Reshaping a nanobody against a clostridial DUF3006 protein

The starting design is a 122-residue nanobody with no well-defined seat on its target, a DUF3006 domain-containing protein from Clostridium. Nothing here has been assayed; all structures and effects on binding are model predictions.

Target: MMQGVIDRIEENYAVIELEKGTMINLNLSIIPPEAREGDVIIIDENNNITIDKVETENRKKLIEELIKDLWEE

Starting nanobody: QVQLQESGGGSVQAGGSLTLSCAASGYISSLGVIGWFRQAPGKENEGVAAISRGGEVITYADSVKGRFTISRDNAKDTVYLRMNSLKPEDTAIYYCASRYRPFRSSTVTNYWGQGTQVTVSS

Backbone model:
Amino acid sequence: MMQGVIDRIEENYAVIELEKGTMINLNLSIIPPEAREGDVIIIDENNNITIDKVETENRKKLIEELIKDLWEE
Amino acid sequence: QVQLQESGGGSVQAGGSLTLSCAASGYISSLGVIGWFRQAPGKENEGVAAISRGGEVITYADSVKGRFTISRDNAKDTVYLRMNSLKPEDTAIYYCASRYRPFRSSTVTNYWGQGTQVTVSS
């Protein structure tokens, strides 16, 4: 069981960022149709994909922190 | 790995407009941000505008709100800064910068461009 974030969605596949920036491609047929770029997903041992809404919100907060850190005086 | 290249700088009269471009080569995560900074002679480096890669978070310095617009081109990894109603105090070297924290990492990675000169004369 592992987690990743949807980096982008292409016509037939999604690019997923795993830990430490490792990138994989997943066929869109196995990704929930409501999934969006920036969503955190869980990939189980059988390759079932679910959206982790709590971690997705946490990632949005981290983006906000990156902007504050970039703005830091 | 990531390289940032600014372009679009130059000289204009006060009240004029310029558009800066920041082209990125290499990987930029959907969790990363790209921003513009500037450094005027004798002043500290200051943030101007920033945008998340997905476009969902946009921030401007108070001094440029209403005059500058940051945007991105989805077809290219390029971020733009449209600068309108330019003032002499906008004169500076403008730097593109990117900040990124990999998924499940405590490490933040920063990338900076070489800078492009913007000069606004009265």

Residues are numbered sequentially along each chain, not by an antibody scheme. Each trial is compared with the working design, the best so far.

The first trial pairs I28K and S30L in the binder's CDR1 loop and is expected to make little difference. Neither the added charge nor the greasier side chain settles the nanobody onto the target, and both swaps are dropped.

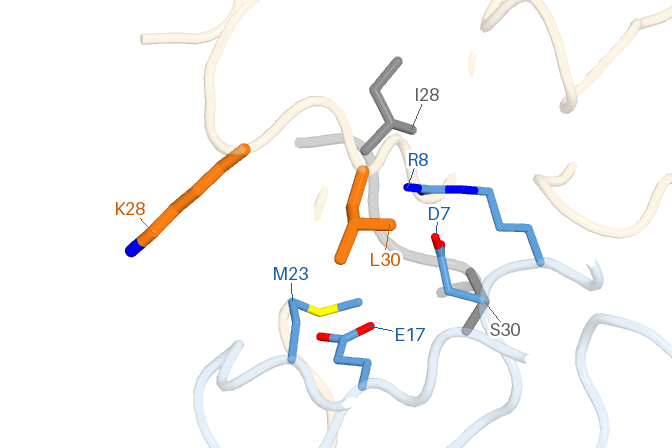
I28K and S30L near target Asp7, Arg8, Glu17 and Met23, with the old binder laid onto the new pose (old side chains gray, new orange, target blue). Only one of the repeated predictions is pictured each time, with dashes for its possible hydrogen bonds; the text goes by what most predictions agree on, which may be fewer bonds.

Next, S52G in CDR2, with F103W and R104K in CDR3, leaves predicted binding about the same. The placement remains too uncertain to assign contacts, so the starting design stays.

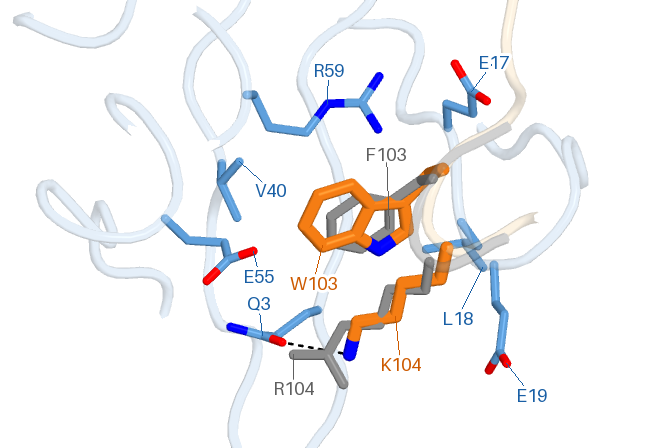
F103W and R104K near target Gln3, Glu17, Glu19 and Val40.

L31S, in CDR1, is expected to help. The nanobody now takes a defined position, with Ser31 hydrogen bonding to target Glu17 on a strand. A hydroxyl plausibly suits this acidic neighborhood better than leucine's hydrocarbon. This becomes the working design.

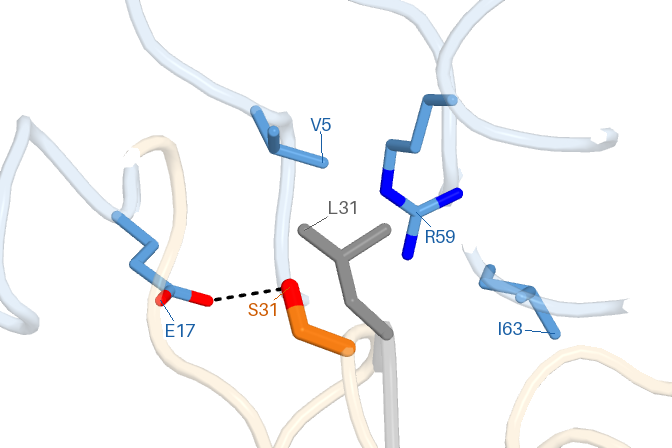
L31S beside target Val5, Glu17, Arg59 and Ile63.

The CDR3 swap F103I is predicted to diminish binding. Phe103 lies against target Gln3, Gly4, Val5, Glu17, Leu18 and Val40, while its backbone hydrogen bonds to Glu17 and Lys20. With isoleucine the placement becomes uncertain again, suggesting that a branched aliphatic group cannot replace a broad, flat ring here. Phe103 stays.

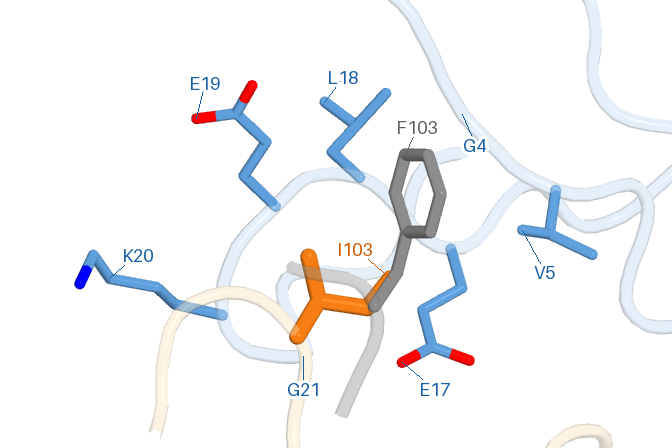
F103I near target Gly4, Val5, Glu17 and Leu18, with the variant laid onto the earlier pose.

One swap in each loop, S29H, S52W and P102Y, is predicted to boost binding greatly. The binder shifts, and His29 hydrogen bonds to target Asp7, which serine only grazed. Trp52 reaches the target helix, covering Lys60, Ile63 and Glu64 and hydrogen bonding to Glu64. Tyr102 rests against target Glu17, whereas proline met Lys20.

Binder Val33, Phe37 and Arg99 also gain helix contacts, while Tyr27 and Ser30 lose some around target Asp7. Fuller coverage of the helix may explain the gain, though no single swap can be credited. All three carry forward.

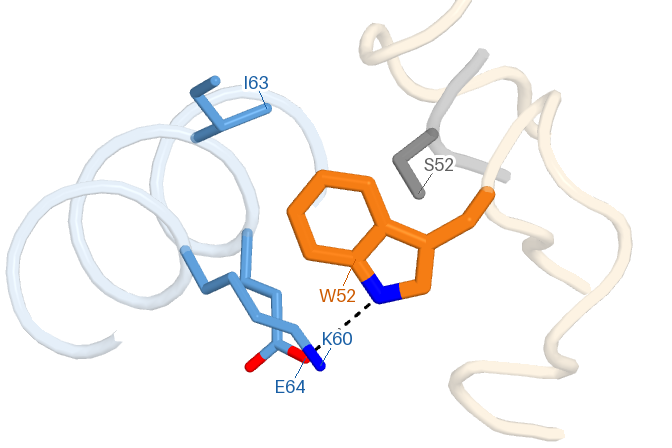
S52W against target Lys60, Ile63 and Glu64.

R99L, in CDR3, is expected to hurt. Arg99 lies along target Leu66 and Leu70 and hydrogen bonds to the Leu66 backbone. Leucine keeps the nonpolar contacts and adds Ile67 but cannot make that bond, and binder Phe37 and Arg101 lose helix contacts. Even on this greasy patch, arginine's polar tip seems to matter, and it is retained.

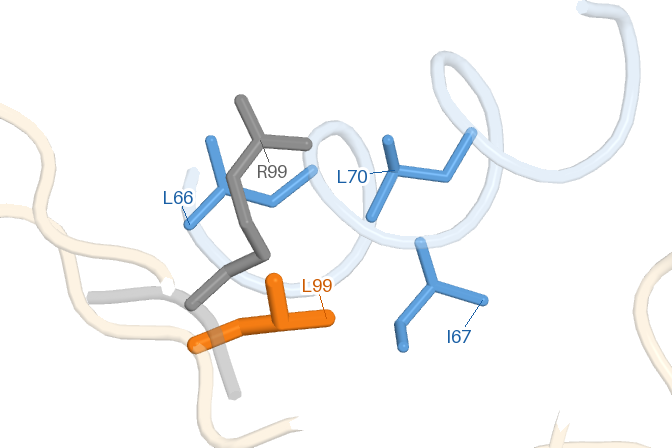
R99L beside target Leu66, Ile67 and Leu70.

Combining H29T and S31N in CDR1 with Y100G in CDR3 is predicted to diminish binding sharply. Asn31 gains a hydrogen bond to target Arg59, but Thr29 loses the one to Asp7. Glycine gives up Tyr100's bonds to target Glu17 and Arg59 and its contact with Ile63. That lost bridge between strand and helix is a likely, though unisolated, cause. None is kept.

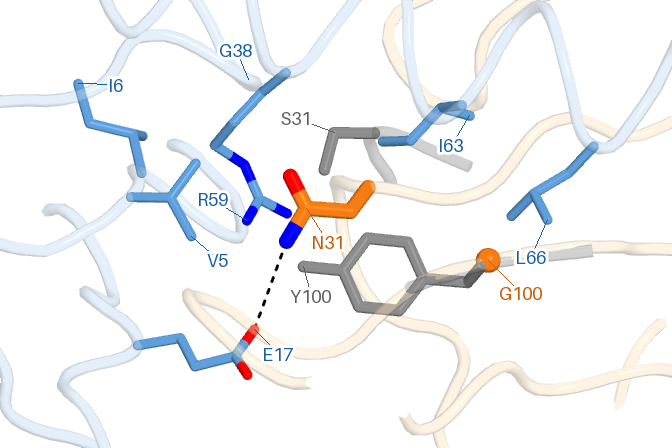
S31N and Y100G near target Glu17, Gly38, Arg59 and Ile63.

Together, S31Y and Y102P are expected to hurt considerably. Tyr31 meets target Gly38 and Ile63, which serine only skimmed, but Pro102 hardly reaches Glu17, where tyrosine sat closely. Binder Phe37, Trp52 and Tyr100 each lose a helix interaction. The pair is discarded.

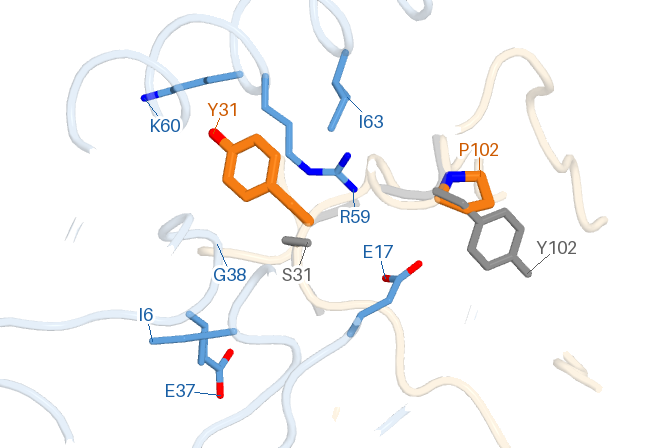
S31Y and Y102P near target Glu17, Gly38, Arg59 and Ile63.

With Y27H in CDR1 and F103R in CDR3, the model predicts greatly diminished binding. Tyr27 had hydrogen bonded to target Asp7, and Phe103 had spanned the strands and reached Arg59; now the nanobody cannot be placed reliably. A charged chain probably fits the phenyl ring's site poorly, although His27 may share responsibility. Both are set aside.

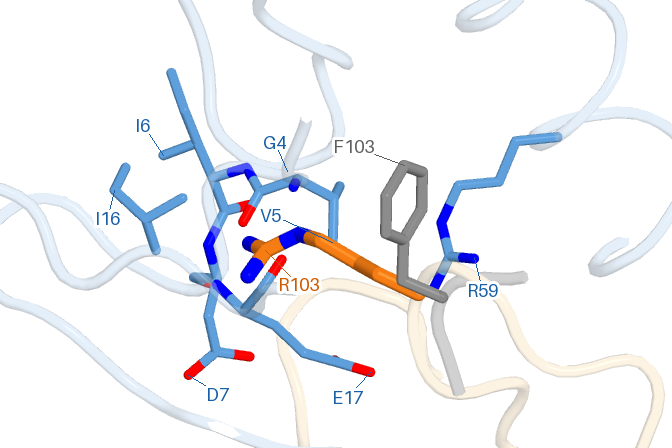
F103R near target Gly4, Val5, Glu17 and Arg59, with the variant laid onto the earlier pose.

S31Y alone is expected to be roughly neutral. The ring lies against target Glu37, Gly38 and Ile63, so there is room for bulk, but the extra contact brings no evident benefit and Ser31 stays. This points to Y102P as the damaging member of the earlier pair, perhaps because proline both removes the ring and constrains the loop.

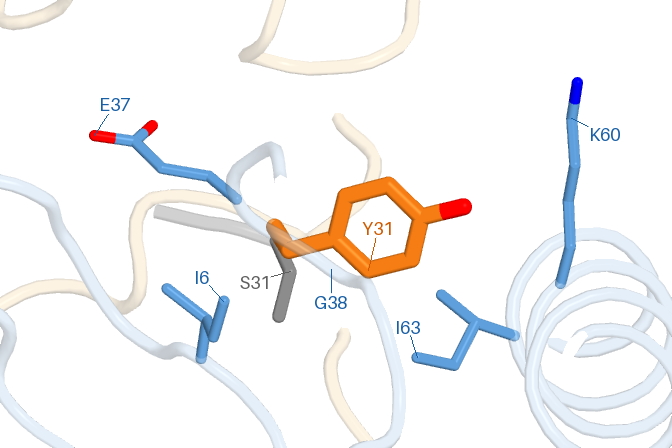
S31Y beside target Glu37, Gly38 and Ile63.

The trio Y27F, S31L and F103W is predicted to diminish binding substantially. Trp103 preserves most of phenylalanine's contacts, including the backbone bond to target Glu17. Phe27, lacking a hydroxyl, loses the bond to target Asp7, and neither it nor Leu31 keeps a stable contact. The less polar CDR1 may be responsible, though the larger ring is not cleared. The working design stands.

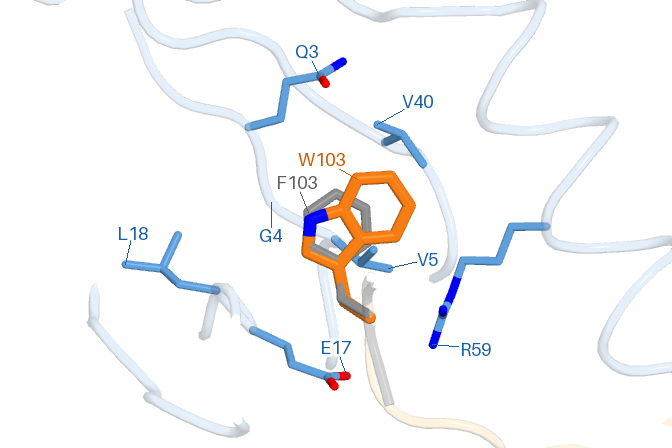
F103W among target Gln3, Val5, Glu17, Val40 and Arg59.

I34G in CDR1, joined by Y100S and F103E in CDR3, is expected to hurt badly. No reliable placement survives. Ile34 only brushed target Ile67, but the other swaps remove two well-connected rings, and Glu103 would bring negative charge near target Glu17 and Glu19. Any of the three might contribute, and all are dropped.

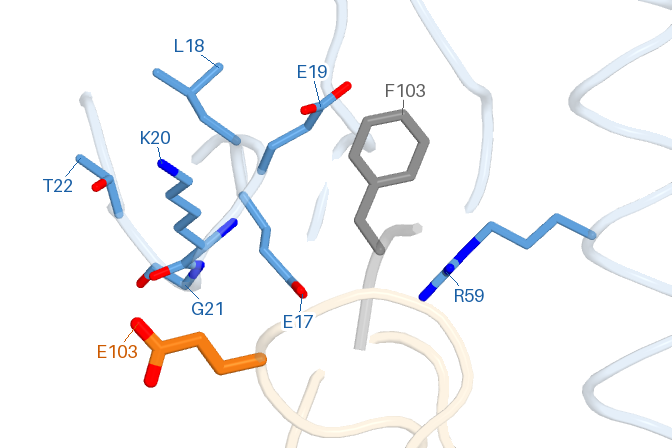
F103E near target Glu17, Glu19 and Arg59, with the variant laid onto the earlier pose.

Two acidic swaps in CDR3, A97E and Y100D, are predicted to diminish binding severely. Glu97, like alanine, scarcely reaches the target, and Asp100 keeps none of tyrosine's contacts. The binder shifts, with CDR1 gaining contacts to target Glu17 and Met23 while Phe37 and Trp52 lose some on the helix. Aspartate may be too short to bridge the site and be repelled by Glu17. Neither swap is adopted.

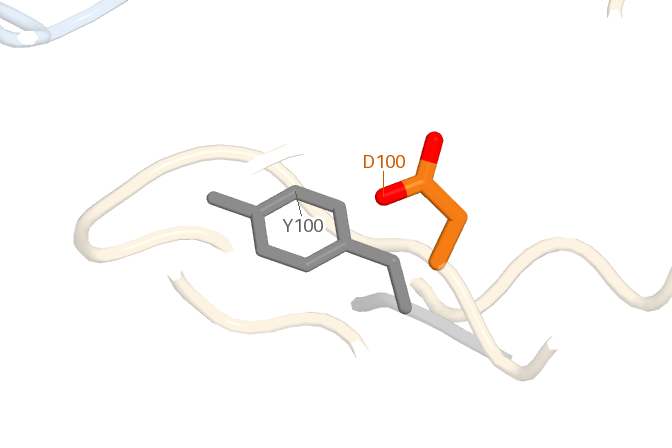
Y100D, with the old binder laid onto the new pose and no target residue close enough to draw.

S30N in CDR1 and R53Y in CDR2 are together expected to help. Where serine made only glancing contact, Asn30 lies against target Arg8 and Glu37, hydrogen bonding to Glu37 and, through its backbone, to Asp7. Binder Tyr27, His29 and Ser31 also gain contacts nearby, although Trp52 loses its bond to target Glu64 and CDR3 sheds a little packing. Position 53 has no lasting contact either way, so the longer polar reach of Asn30 is the likelier, unproven, explanation. Both enter the working design.

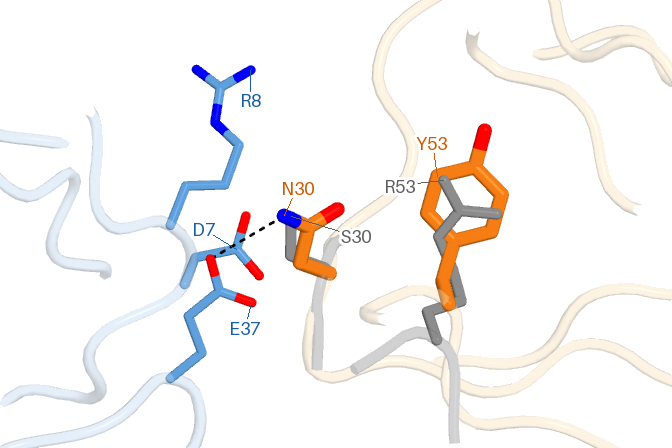
S30N beside target Asp7, Arg8 and Glu37.

Adding I58W in CDR2 with A97T and R99W in CDR3 is expected to hurt markedly. Trp58 gains a bond to target Glu64 and contact with Ile67 and Trp71, while Thr97 makes no stable contact. Trp99 meets target Ile67 and Leu70 but forfeits the Leu66 backbone bond, and CDR1 loosens around Asp7 and Arg8. The new aromatic surface apparently cannot offset these losses, and the swaps are rejected.

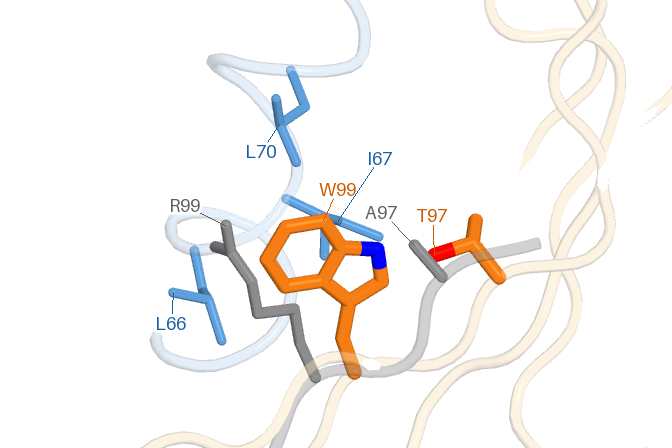
R99W and A97T near target Leu66, Ile67 and Leu70.

On its own, R99H is predicted to diminish binding strongly. Histidine still touches target Leu66 and Leu70 but misses the backbone bond, as leucine and tryptophan did, suggesting that it takes arginine's reach and hydrogen-bond donors. Binder Ser31 also loses its bonds to target Asp7, and Val33 its contact with Ile63. Arg99 remains.

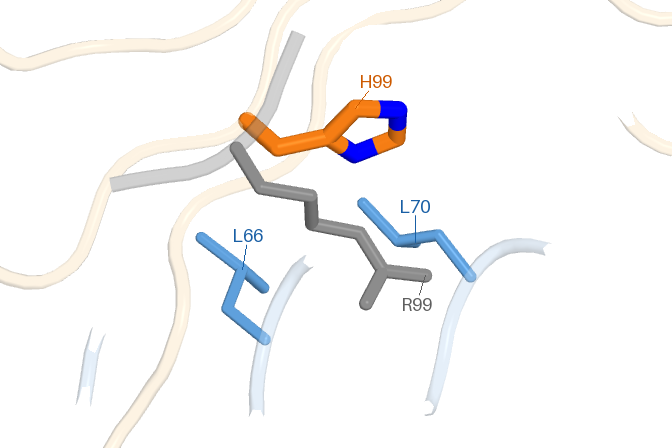
R99H beside target Leu66 and Leu70.

The best design overall thus carries S29H, S30N, L31S, S52W, R53Y and P102Y. It has a well-defined modelled interface and is expected to bind far better than the start.

Final nanobody: QVQLQESGGGSVQAGGSLTLSCAASGYIHNSGVIGWFRQAPGKENEGVAAIWYGGEVITYADSVKGRFTISRDNAKDTVYLRMNSLKPEDTAIYYCASRYRYFRSSTVTNYWGQGTQVTVSS

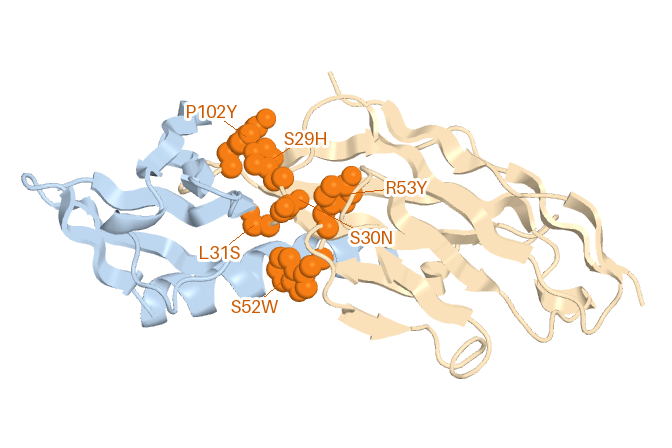
The final complex, target pale blue and binder pale orange, with side chains that differ from the start as orange spheres.

The predictions favor a binder that holds the target's strands and helix together. At target Asp7, Arg8 and Glu37, they favor polar, hydrogen-bonding CDR1 residues: Tyr27, His29, Asn30 and Ser31, the last also tolerating tyrosine. Around target Val5, Glu17 and Arg59, they favor CDR3 aromatics, with Phe103 across the strands, Tyr102 against Glu17 and Tyr100 bridging to the helix. The helix face from Ile63 to Trp71 suits nonpolar cover from binder Val33, Phe37 and Trp52, plus Arg99 reaching the target's Leu66 backbone.

The predictions argue against replacing Arg99, putting isoleucine at binder position 103 or returning proline to 102. Less certainly, since these swaps came in groups, they disfavor small or acidic residues at 100, charge at 103 and stripping polar groups from CDR1. Added bulk does not appear to repay the loss of a well-placed hydrogen bond.